# Fitting an antibody to a strand and its neighbouring helix

A cysteine sits in an accessible β-strand of the target, with an aspartate two residues before it and a helix close by. This patch is the site under study on a *Streptococcus sobrinus* protein annotated as a signal transduction response regulator containing a propionate catabolism activator N-terminal domain. The binder is an antibody Fv. All structures and outcomes here are predicted by computer, and none has been measured.

Target sequence: MMPTVKVLGIAPYRELQQSMSEVSKQFPDIEIDTCLANLDSAKEIVKSVSPHQYDAILSRGGTADLIKDMINIPVIDVSISL

Starting design: VH: QVQLVQSGAEVKKPGSSVKVSCKASGGTISKDPISWVRQAPGQGLEWMGWILAKYVLINYAQKFQGRVIITADESSNTAYMELNSLKSEDTAVYYCAKDESDDDDTPFLKRSVHLAIWGQGTMVTVSS VL: DIVLTQTPLSLPVSLGDQASISCRSSQSLLDDDGDNGLHWYLQKPGQSPKLLIYKASNRASGVPDRFSGSGSGTDFTLKISRVEAEDLGVYFCSQNLRGSNYTFGAGTKLELK

Predicted starting complex, target first:
Amino acid sequence: MMPTVKVLGIAPYRELQQSMSEVSKQFPDIEIDTCLANLDSAKEIVKSVSPHQYDAILSRGGTADLIKDMINIPVIDVSISL
Amino acid sequence: QVQLVQSGAEVKKPGSSVKVSCKASGGTISKDPISWVRQAPGQGLEWMGWILAKYVLINYAQKFQGRVIITADESSNTAYMELNSLKSEDTAVYYCAKDESDDDDTPFLKRSVHLAIWGQGTMVTVSS
Amino acid sequence: DIVLTQTPLSLPVSLGDQASISCRSSQSLLDDDGDNGLHWYLQKPGQSPKLLIYKASNRASGVPDRFSGSGSGTDFTLKISRVEAEDLGVYFCSQNLRGSNYTFGAGTKLELK
């Protein structure tokens, strides 16, 4: 139904990065780039993203809170699944 | 001038894995993505994924998700592609390739990227 | 997935002929910056692919001016004004819209009659 959704996953550690990268296996309409970044690197990455390159960002906790104010696309916090 | 030099040809059995290396010289892999593209004998080109080493920023083609692992080692200026659970249809020449080195005036996550520099290719043969 | 359809798949020529190769995309390749994410490569026998044209119409460094690219959106053309022996090989169009998920056309073999 929908065109492919482009997502950037920002993970603070490798196990989460791997879990994010596997999202496309469950959701064929999602293409995801993943990176390994701390808070400072996450800010640099978000500033460097070309306009309209991604439809959403996956992030975790404090990083998600920080970058929500820096960009005009949805930031989904994976740590609030409860 | 930037060059990409790949590891040598390999012969593998079905079910095994292969890891191909791609060493850059005359430039760094840290700021430019390295893509992996393969070509089966007599066939066209098939993109597998890319890595930007600086942030371990990775994209895998959906067809290869779960079987391919792309990594980079900035200290040796080398990228790697590992393909697992090999089948006979994985017999191909595997290329690494990268963008032109850009000035710092483009966003590092580019909207459109072209492959200006190619390695010499690595033949991987999978036979029983 | 964005599908690229190249025509013809085989193009027999004589040296000195003009050659024209078409690439049609299943989706528009025009981005928000007004650039088309469509690129052309030549692969000569036994060699790695070589970039010829990027962003539909820009010649890569060292590419002779007899090569030209044109088109926008979904329809693209590569032209060779006067085919030389070193131009023989397989031409691929490629797209990379939004910086990921490259796709390639099936290729057009430029060969002597």
């Amino acid at each position: 139904m929908m065109p492919t959704v482009k997502v950037l996953g920002i993970a603070p550690y490798r196990e989460l990065q791997q879990s994010m990268s596997e999202v496309s296996k469950q959701f064929p309409d999602i293409e995801i780039d993943t990176c390994l970044a701390n808070l400072d690197s996450a800010k640099e990455i978000v500033k460097s993203v070309s306009p309209h390159q991604y439809d959403a960002i996956l992030s975790r906790g404090g990083t998600a809170d920080l970058i929500k104010d820096m960009i005009n696309i949805p930031v989904i916090d994976v740590s609030i699944s409860l | 001038q930037v060059q990409l030099v790949q590891s040598g040809a390999e012969v593998k059995k079905p079910g095994s894995s292969v890891k191909v290396s791609c060493k850059a010289s005359g430039g760094t892999i840290s700021k430019d993505p390295i893509s992996w593209v393969r070509q089966a004998p007599g066939q066209g080109l098939e993109w597998m994924g890319w890595i930007l080493a600086k942030y371990v920023l990775i994209n895998y083609a959906q067809k290869f998700q779960g079987r391919v692992i792309i990594t980079a080692d900035e200290s040796s200026n080398t990228a790697y592609m590992e393909l697992n659970s090999l089948k006979s249809e994985d017999t191909a020449v595997y290329y690494c390739a990268k963008d032109e080195s850009d000035d710092d005036d483009t966003p590092f996550l580019k909207r459109s990227v072209h492959l200006a520099i190619w390695g010499q290719g690595t033949m991987v043969t999978v036979s029983s | 997935d964005i599908v690229l359809t190249q025509t013809p798949l085989s193009l027999p020529v004589s040296l000195g002929d003009q050659a024209s190769i078409s690439c049609r995309s299943s989706q528009s390749l025009l981005d928000d910056d007004g650039d088309n994410g469509l690129h052309w490569y030549l692969q000569k026998p036994g060699q790695s692919p070589k970039l010829l044209i990027y962003k539909a119409s820009n010649r890569a460094s060292g590419v002779p001016d007899r090569f030209s690219g044109s088109g926008s959106g979904t329809d693209f053309t590569l032209k060779i004004s006067r085919v030389e022996a070193e131009d023989l090989g397989v031409y691929f169009c490629s797209q990379n819209l939004r910086g990921s998920n490259y796709t390639f056309g099936a290729g057009t073999k430029l060969e002597l009659k």

HC and LC mark the antibody's heavy and light chains, and residues with neither label belong to the target. Numbering runs sequentially along each chain. Each candidate is built from, and compared with, the working design, meaning the best one so far.

## CDR-H2 along the strand

Candidate 1, HC L57→S with HC F108→L, scores far below the starting design. In the starting model, HC L57 in CDR-H2 rests on the cysteine, C35, and HC F108 in CDR-H3 lies against helix residues I45 and S48. Serine would offer C35 little nonpolar cover, but the candidate has no reliable bound structure in which to check that idea.

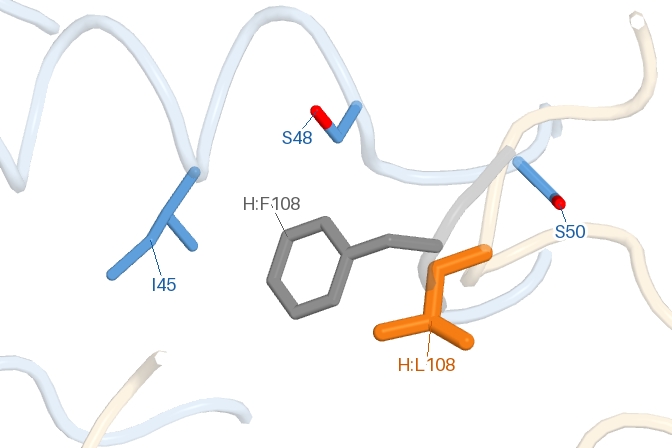
HC F108→L is overlaid on the earlier pose, with the old side chain gray, the new one orange, and target I45, S48 and S50 blue. In every panel, a dashed line is a polar contact in that particular model; the text follows the consensus of the predictions, so the two can differ.

Candidate 2 pairs HC L57→E with HC I58→Y and is predicted to be very harmful. HC I58 makes a backbone-to-backbone hydrogen bond with T34, as neighbouring strands in a sheet do. The new complex is uncertain, though a charge against C35 or a bulky ring next door could disturb that pairing.

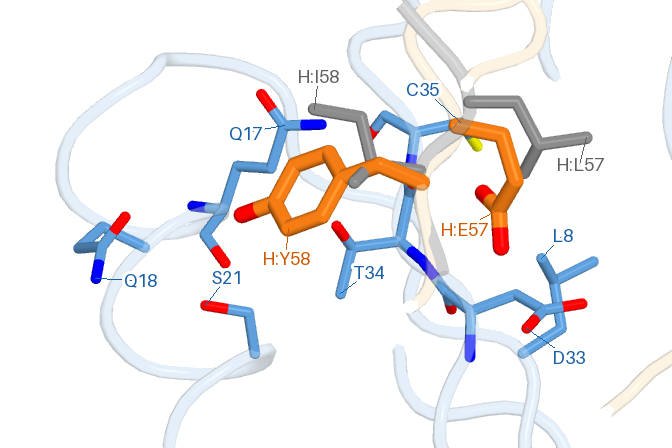
HC L57→E and HC I58→Y are overlaid on the earlier pose near target Q17, S21, D33, T34 and C35.

## The loop after the helix and its surroundings

Candidate 3 combines HC L109→Y, LC D32→T and LC R98→N, and scores far below the working design. Beforehand, HC L109 touches V49 and LC D32 touches H52. LC R98, in CDR-L3, lies against K6, bonds to the backbone of H52 and Q53, and forms a salt bridge with D55. A short, neutral asparagine probably cannot do that job, although the candidate cannot be placed with confidence.

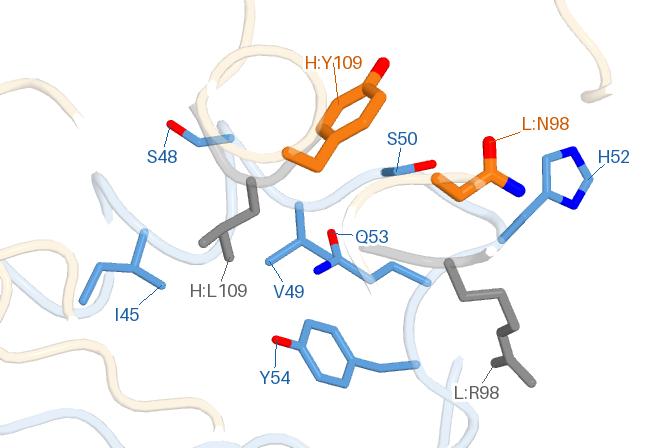
HC L109→Y and LC R98→N are shown with target V49, H52, Q53 and Y54.

In candidate 4, HC V56→T, HC L57→I and HC L109→F are together predicted to be very harmful. The original side chains meet L36, C35 and V49, respectively. No dependable pose emerges, but since the substitutions add no charge and little polarity, shape may be the problem.

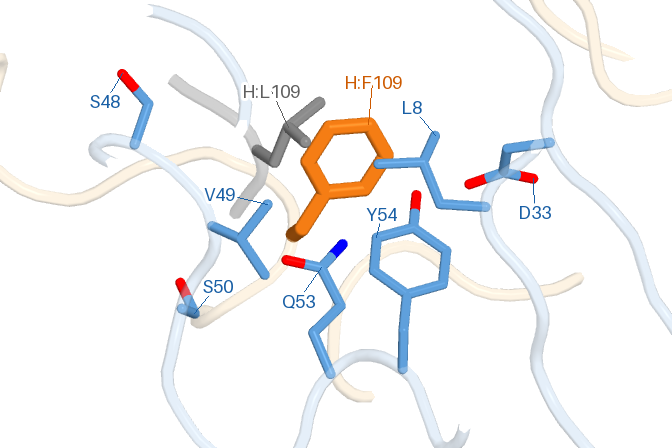
HC L109→F is overlaid on the earlier pose among target L8, V49, Q53 and Y54.

With HC R111→Y, LC L97→E and LC R98→D, candidate 5 scores far below the working design. HC R111 normally bonds to the backbone of P51, while LC L97 has no regular partner. The new arrangement is unresolved, but trading LC R98 for an acid near D55 plausibly turns attraction into repulsion.

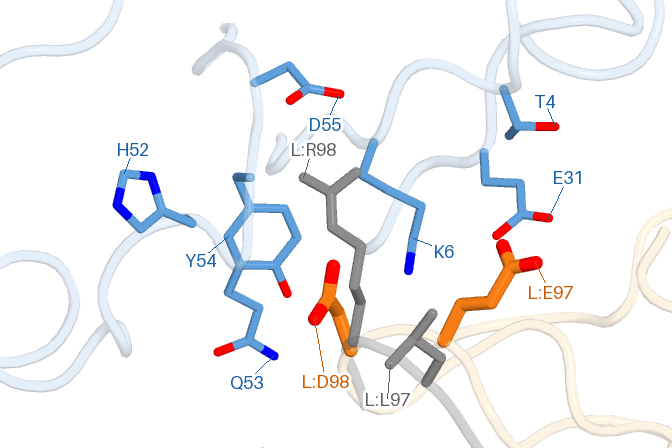
LC R98→D and LC L97→E are overlaid on the earlier pose near target K6, H52, Q53 and D55.

Candidate 6, carrying HC Y55→G, HC L109→D and HC R111→G, is predicted to be very harmful. HC Y55 pairs its backbone with L36, covers S41 and I45, and hydrogen-bonds to E44. Removing that ring, placing a charge by V49 and deleting the side chain that reaches P51 could each contribute, and no trustworthy structure separates them.

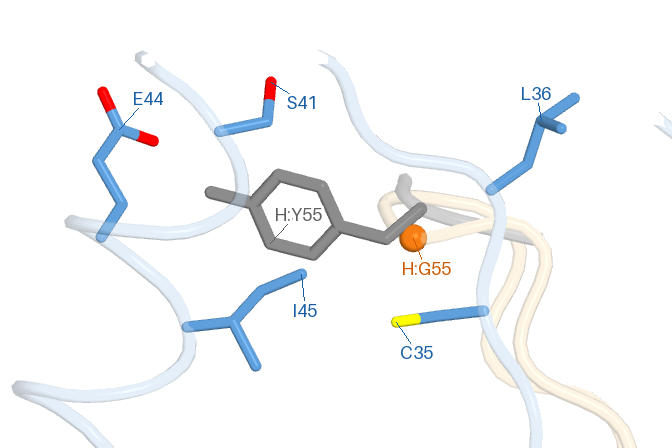
HC Y55→G is overlaid on the earlier pose beside target L36, S41, E44 and I45.

## CDR-L3 at the sheet

Candidate 7 introduces HC P107→R and LC N101→T, and scores above the working design. The proline only grazes S48, and the arginine finds no lasting partner. Threonine keeps the asparagine's hydrogen bond and packing with E31. Nearby, LC S100 gains a bond to D33 and packing against K6, while the LC R98 backbone loses its bond to K6. The benefit may come from this resettling of CDR-L3. Both substitutions are carried forward.

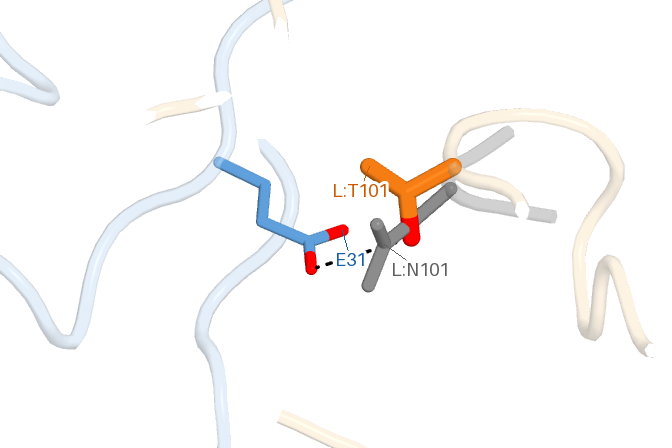
LC N101→T is shown beside target E31.

## The helix face

Candidate 8, HC Y55→F with HC F108→I, is predicted to be harmful. Phenylalanine keeps the L36 backbone bond and the packing on E44 and I45, but has no hydroxyl to bond with E44. HC I108 still meets S48. LC S100 also loses its bonds to K6 and D33, so the cost may be spread over both chains.

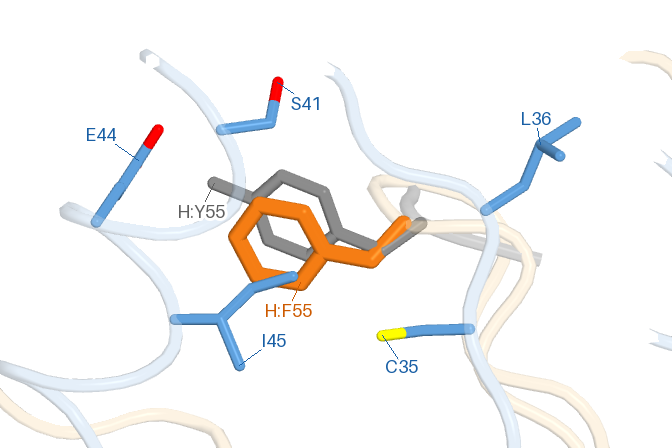
HC Y55→F is shown with target L36, S41, E44 and I45.

Candidate 9 joins HC Y55→F to HC L109→I and HC R111→S, and scores below the working design. The E44 hydrogen bond disappears again. HC I109 lies against Q53 and Y54, whereas the leucine meets S48, and HC S111, like the arginine, only brushes the loop. HC N59 loses a bond to the I32 backbone. Gains at D33 and Q53 apparently do not compensate.

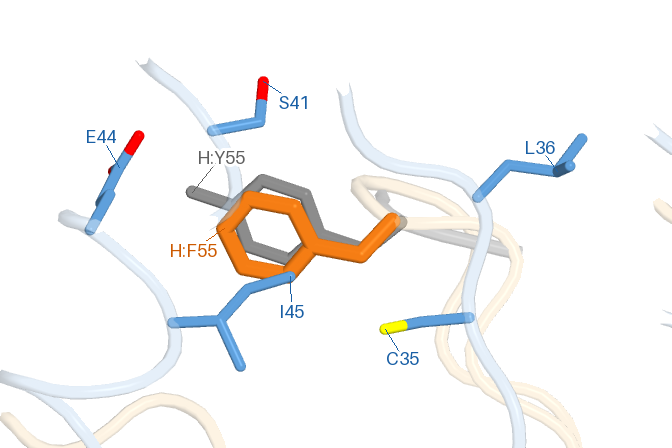
HC Y55→F appears near target C35, L36, E44 and I45.

HC Y55→W, HC L57→P, HC L109→Y and LC S100→T make up candidate 10, which scores far below the working design. The replaced residues touch the helix, C35, K6 and D33, and their successors cannot be reliably positioned. Proline restricts the backbone and lacks an amide hydrogen, so it may distort the segment that pairs with the strand. The larger rings may also crowd the site.

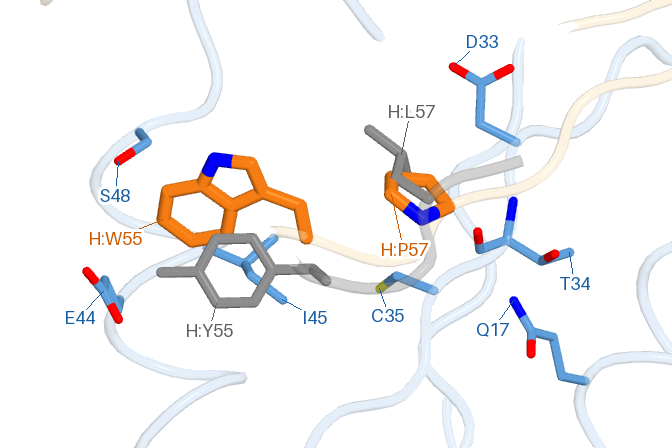
HC Y55→W and HC L57→P are overlaid on the earlier pose by target T34, C35, E44 and I45.

Candidate 11 brings HC F108→L, HC L109→V and LC T101→P, a set predicted to be helpful. HC L108 keeps the S48 contact, while HC V109 leaves S48 and skims S50, Q53 and Y54. LC P101 touches E31 without threonine's hydrogen bond. The gain may be indirect: HC R111 bonds to the P51 backbone, and the backbones of LC R98 and LC S100 bond to K6, although LC S100 loses its D33 bond and K6 packing. All three substitutions enter the working design.

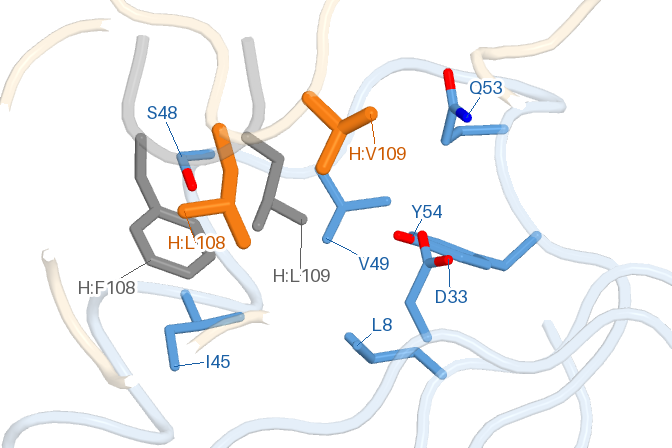
HC L109→V and HC F108→L are shown with target I45, S48, V49, Q53 and Y54.

## CDR-H2 and CDR-H3 across the site

Candidate 12, HC I58→L with HC D105→G, scores below the working design. The T34 backbone bond survives, and neither residue at HC 105 engages the target consistently. The framework residue HC Q62 loses its bond to the S24 backbone, but the contacts otherwise explain little.

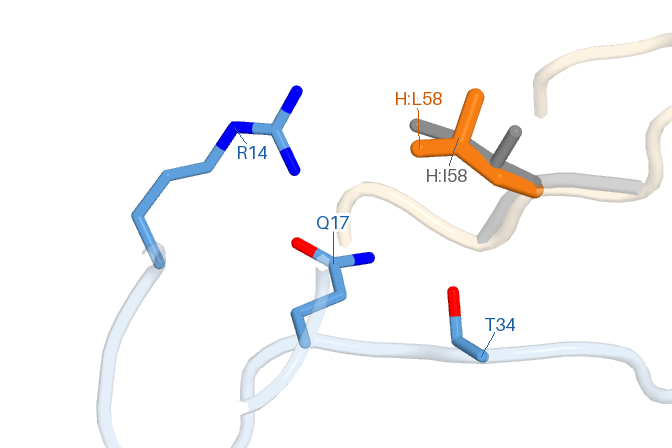
HC I58→L is shown near target R14, Q17 and T34.

In candidate 13, the combination of HC Y55→N, HC R107→S and HC R111→A is predicted to be harmful. Asparagine retains the L36 backbone bond but gives up S41, E44 and I45, and alanine cannot reach P51. HC S107 exchanges packing on S50 for a bond to S48. Despite new contacts elsewhere, uncovering the helix is a plausible cost.

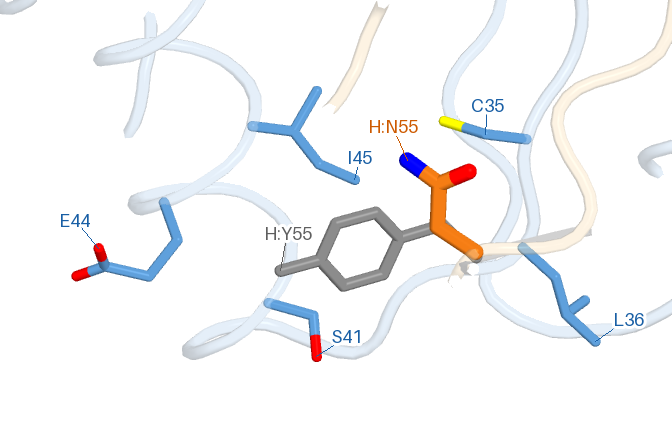
HC Y55→N is shown with target L36, S41, E44 and I45.

Candidate 14 carries HC T106→A, HC R111→L and LC S100→Y, and scores far below the working design. HC T106 has no stable contact, but HC R111 bonds to the P51 backbone and LC S100 to K6. Leucine's side chain cannot hydrogen-bond, and tyrosine may overfill the serine's space. With the pose in doubt, both remain guesses.

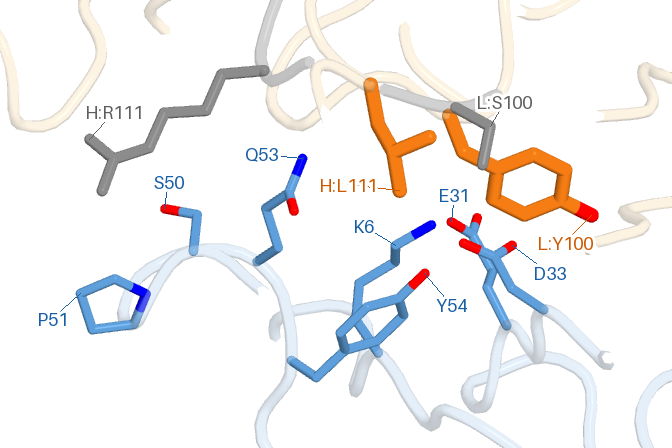
LC S100→Y and HC R111→L are overlaid on the earlier pose near target K6, E31, D33, P51 and Q53.

Candidate 15 combines HC P33→K, HC Y55→F, HC R107→K and HC R111→D, and scores above the working design. Where HC R107 meets only S50, lysine lies along S48, V49 and S50 and bonds to the K47 backbone. HC D111 bonds to Q53 in place of P51, and HC V109 gains backbone pairing with S48. HC F55 covers E44, I45 and S48 without the hydroxyl bond, while HC 33 has no steady contact before or after. A closer CDR-H3 fit may outweigh lost light-chain contacts with K6 and H52, though no substitution is tested alone. All four are kept.

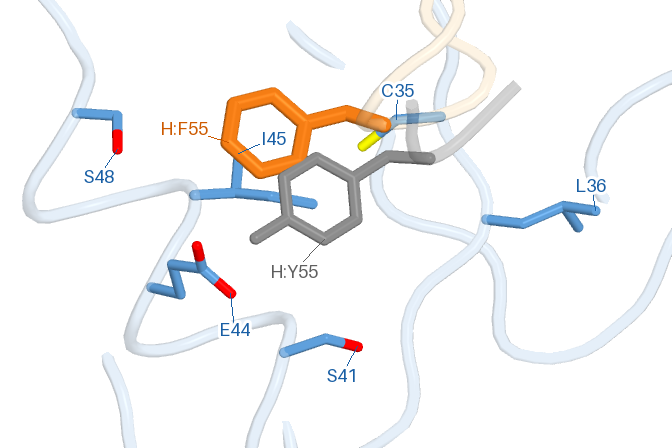
HC Y55→F is shown against target L36, E44, I45 and S48.

Candidate 16, with HC V56→A, HC L57→I and HC N59→L, is predicted to be very harmful. In the working design, HC V56 touches L36, HC L57 spans D33 and C35, and HC N59 hydrogen-bonds to D33. No convincing complex is found, perhaps because the substitutions reshape the packing while depriving D33 of a polar partner.

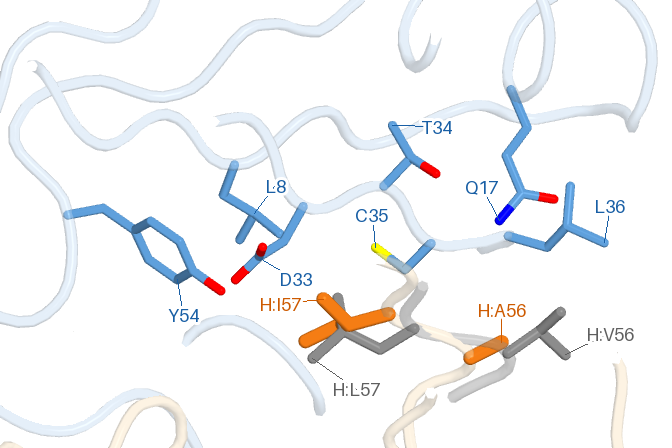
HC L57→I and HC V56→A are overlaid on the earlier pose by target Q17, D33, C35 and L36.

## The whole interface

Candidate 15 is the best design overall. It scores far above the start, and its interface is predicted with confidence.

Final design: VH: QVQLVQSGAEVKKPGSSVKVSCKASGGTISKDKISWVRQAPGQGLEWMGWILAKFVLINYAQKFQGRVIITADESSNTAYMELNSLKSEDTAVYYCAKDESDDDDTKLVKDSVHLAIWGQGTMVTVSS VL: DIVLTQTPLSLPVSLGDQASISCRSSQSLLDDDGDNGLHWYLQKPGQSPKLLIYKASNRASGVPDRFSGSGSGTDFTLKISRVEAEDLGVYFCSQNLRGSPYTFGAGTKLELK

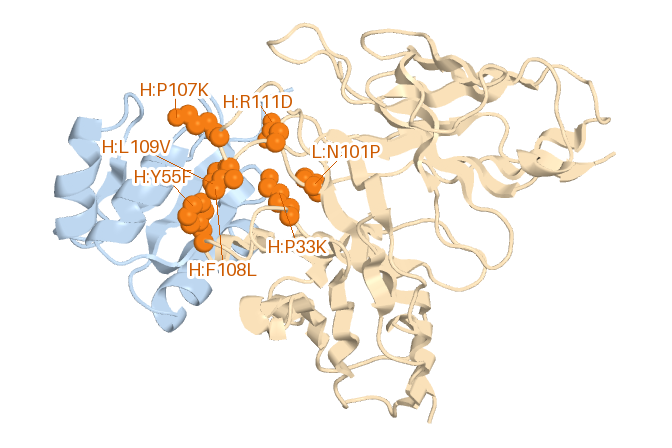
The final complex shows the target in pale blue and the binder in pale orange, with side chains that differ from the start as orange spheres.

Along the strand, the predictions favor backbone pairing of HC 55 with L36 and HC I58 with T34, supported by nonpolar HC V56, leucine at HC 57 over C35, and polar HC N59 at D33. Every candidate replacing HC L57 scores far lower, even with isoleucine, though always alongside other substitutions. Over the helix, tyrosine or phenylalanine suits HC 55, with phenylalanine's outcome depending on its company, and HC K54 forms a salt bridge with E44.

Where the helix becomes loop, they favor a CDR-H3 that hydrogen-bonds to the target's backbone, with lysine at HC 107, modest aliphatic residues at HC 108 and HC 109, and aspartate at HC 111 facing Q53. On the light chain, they favor a long, positive LC R98 reaching D55.

Judging from combined substitutions, the choices to avoid are rings or an acid at HC 109, glycine, asparagine or tryptophan at HC 55, extra bulk at LC 100, and replacement of HC L57 or LC R98.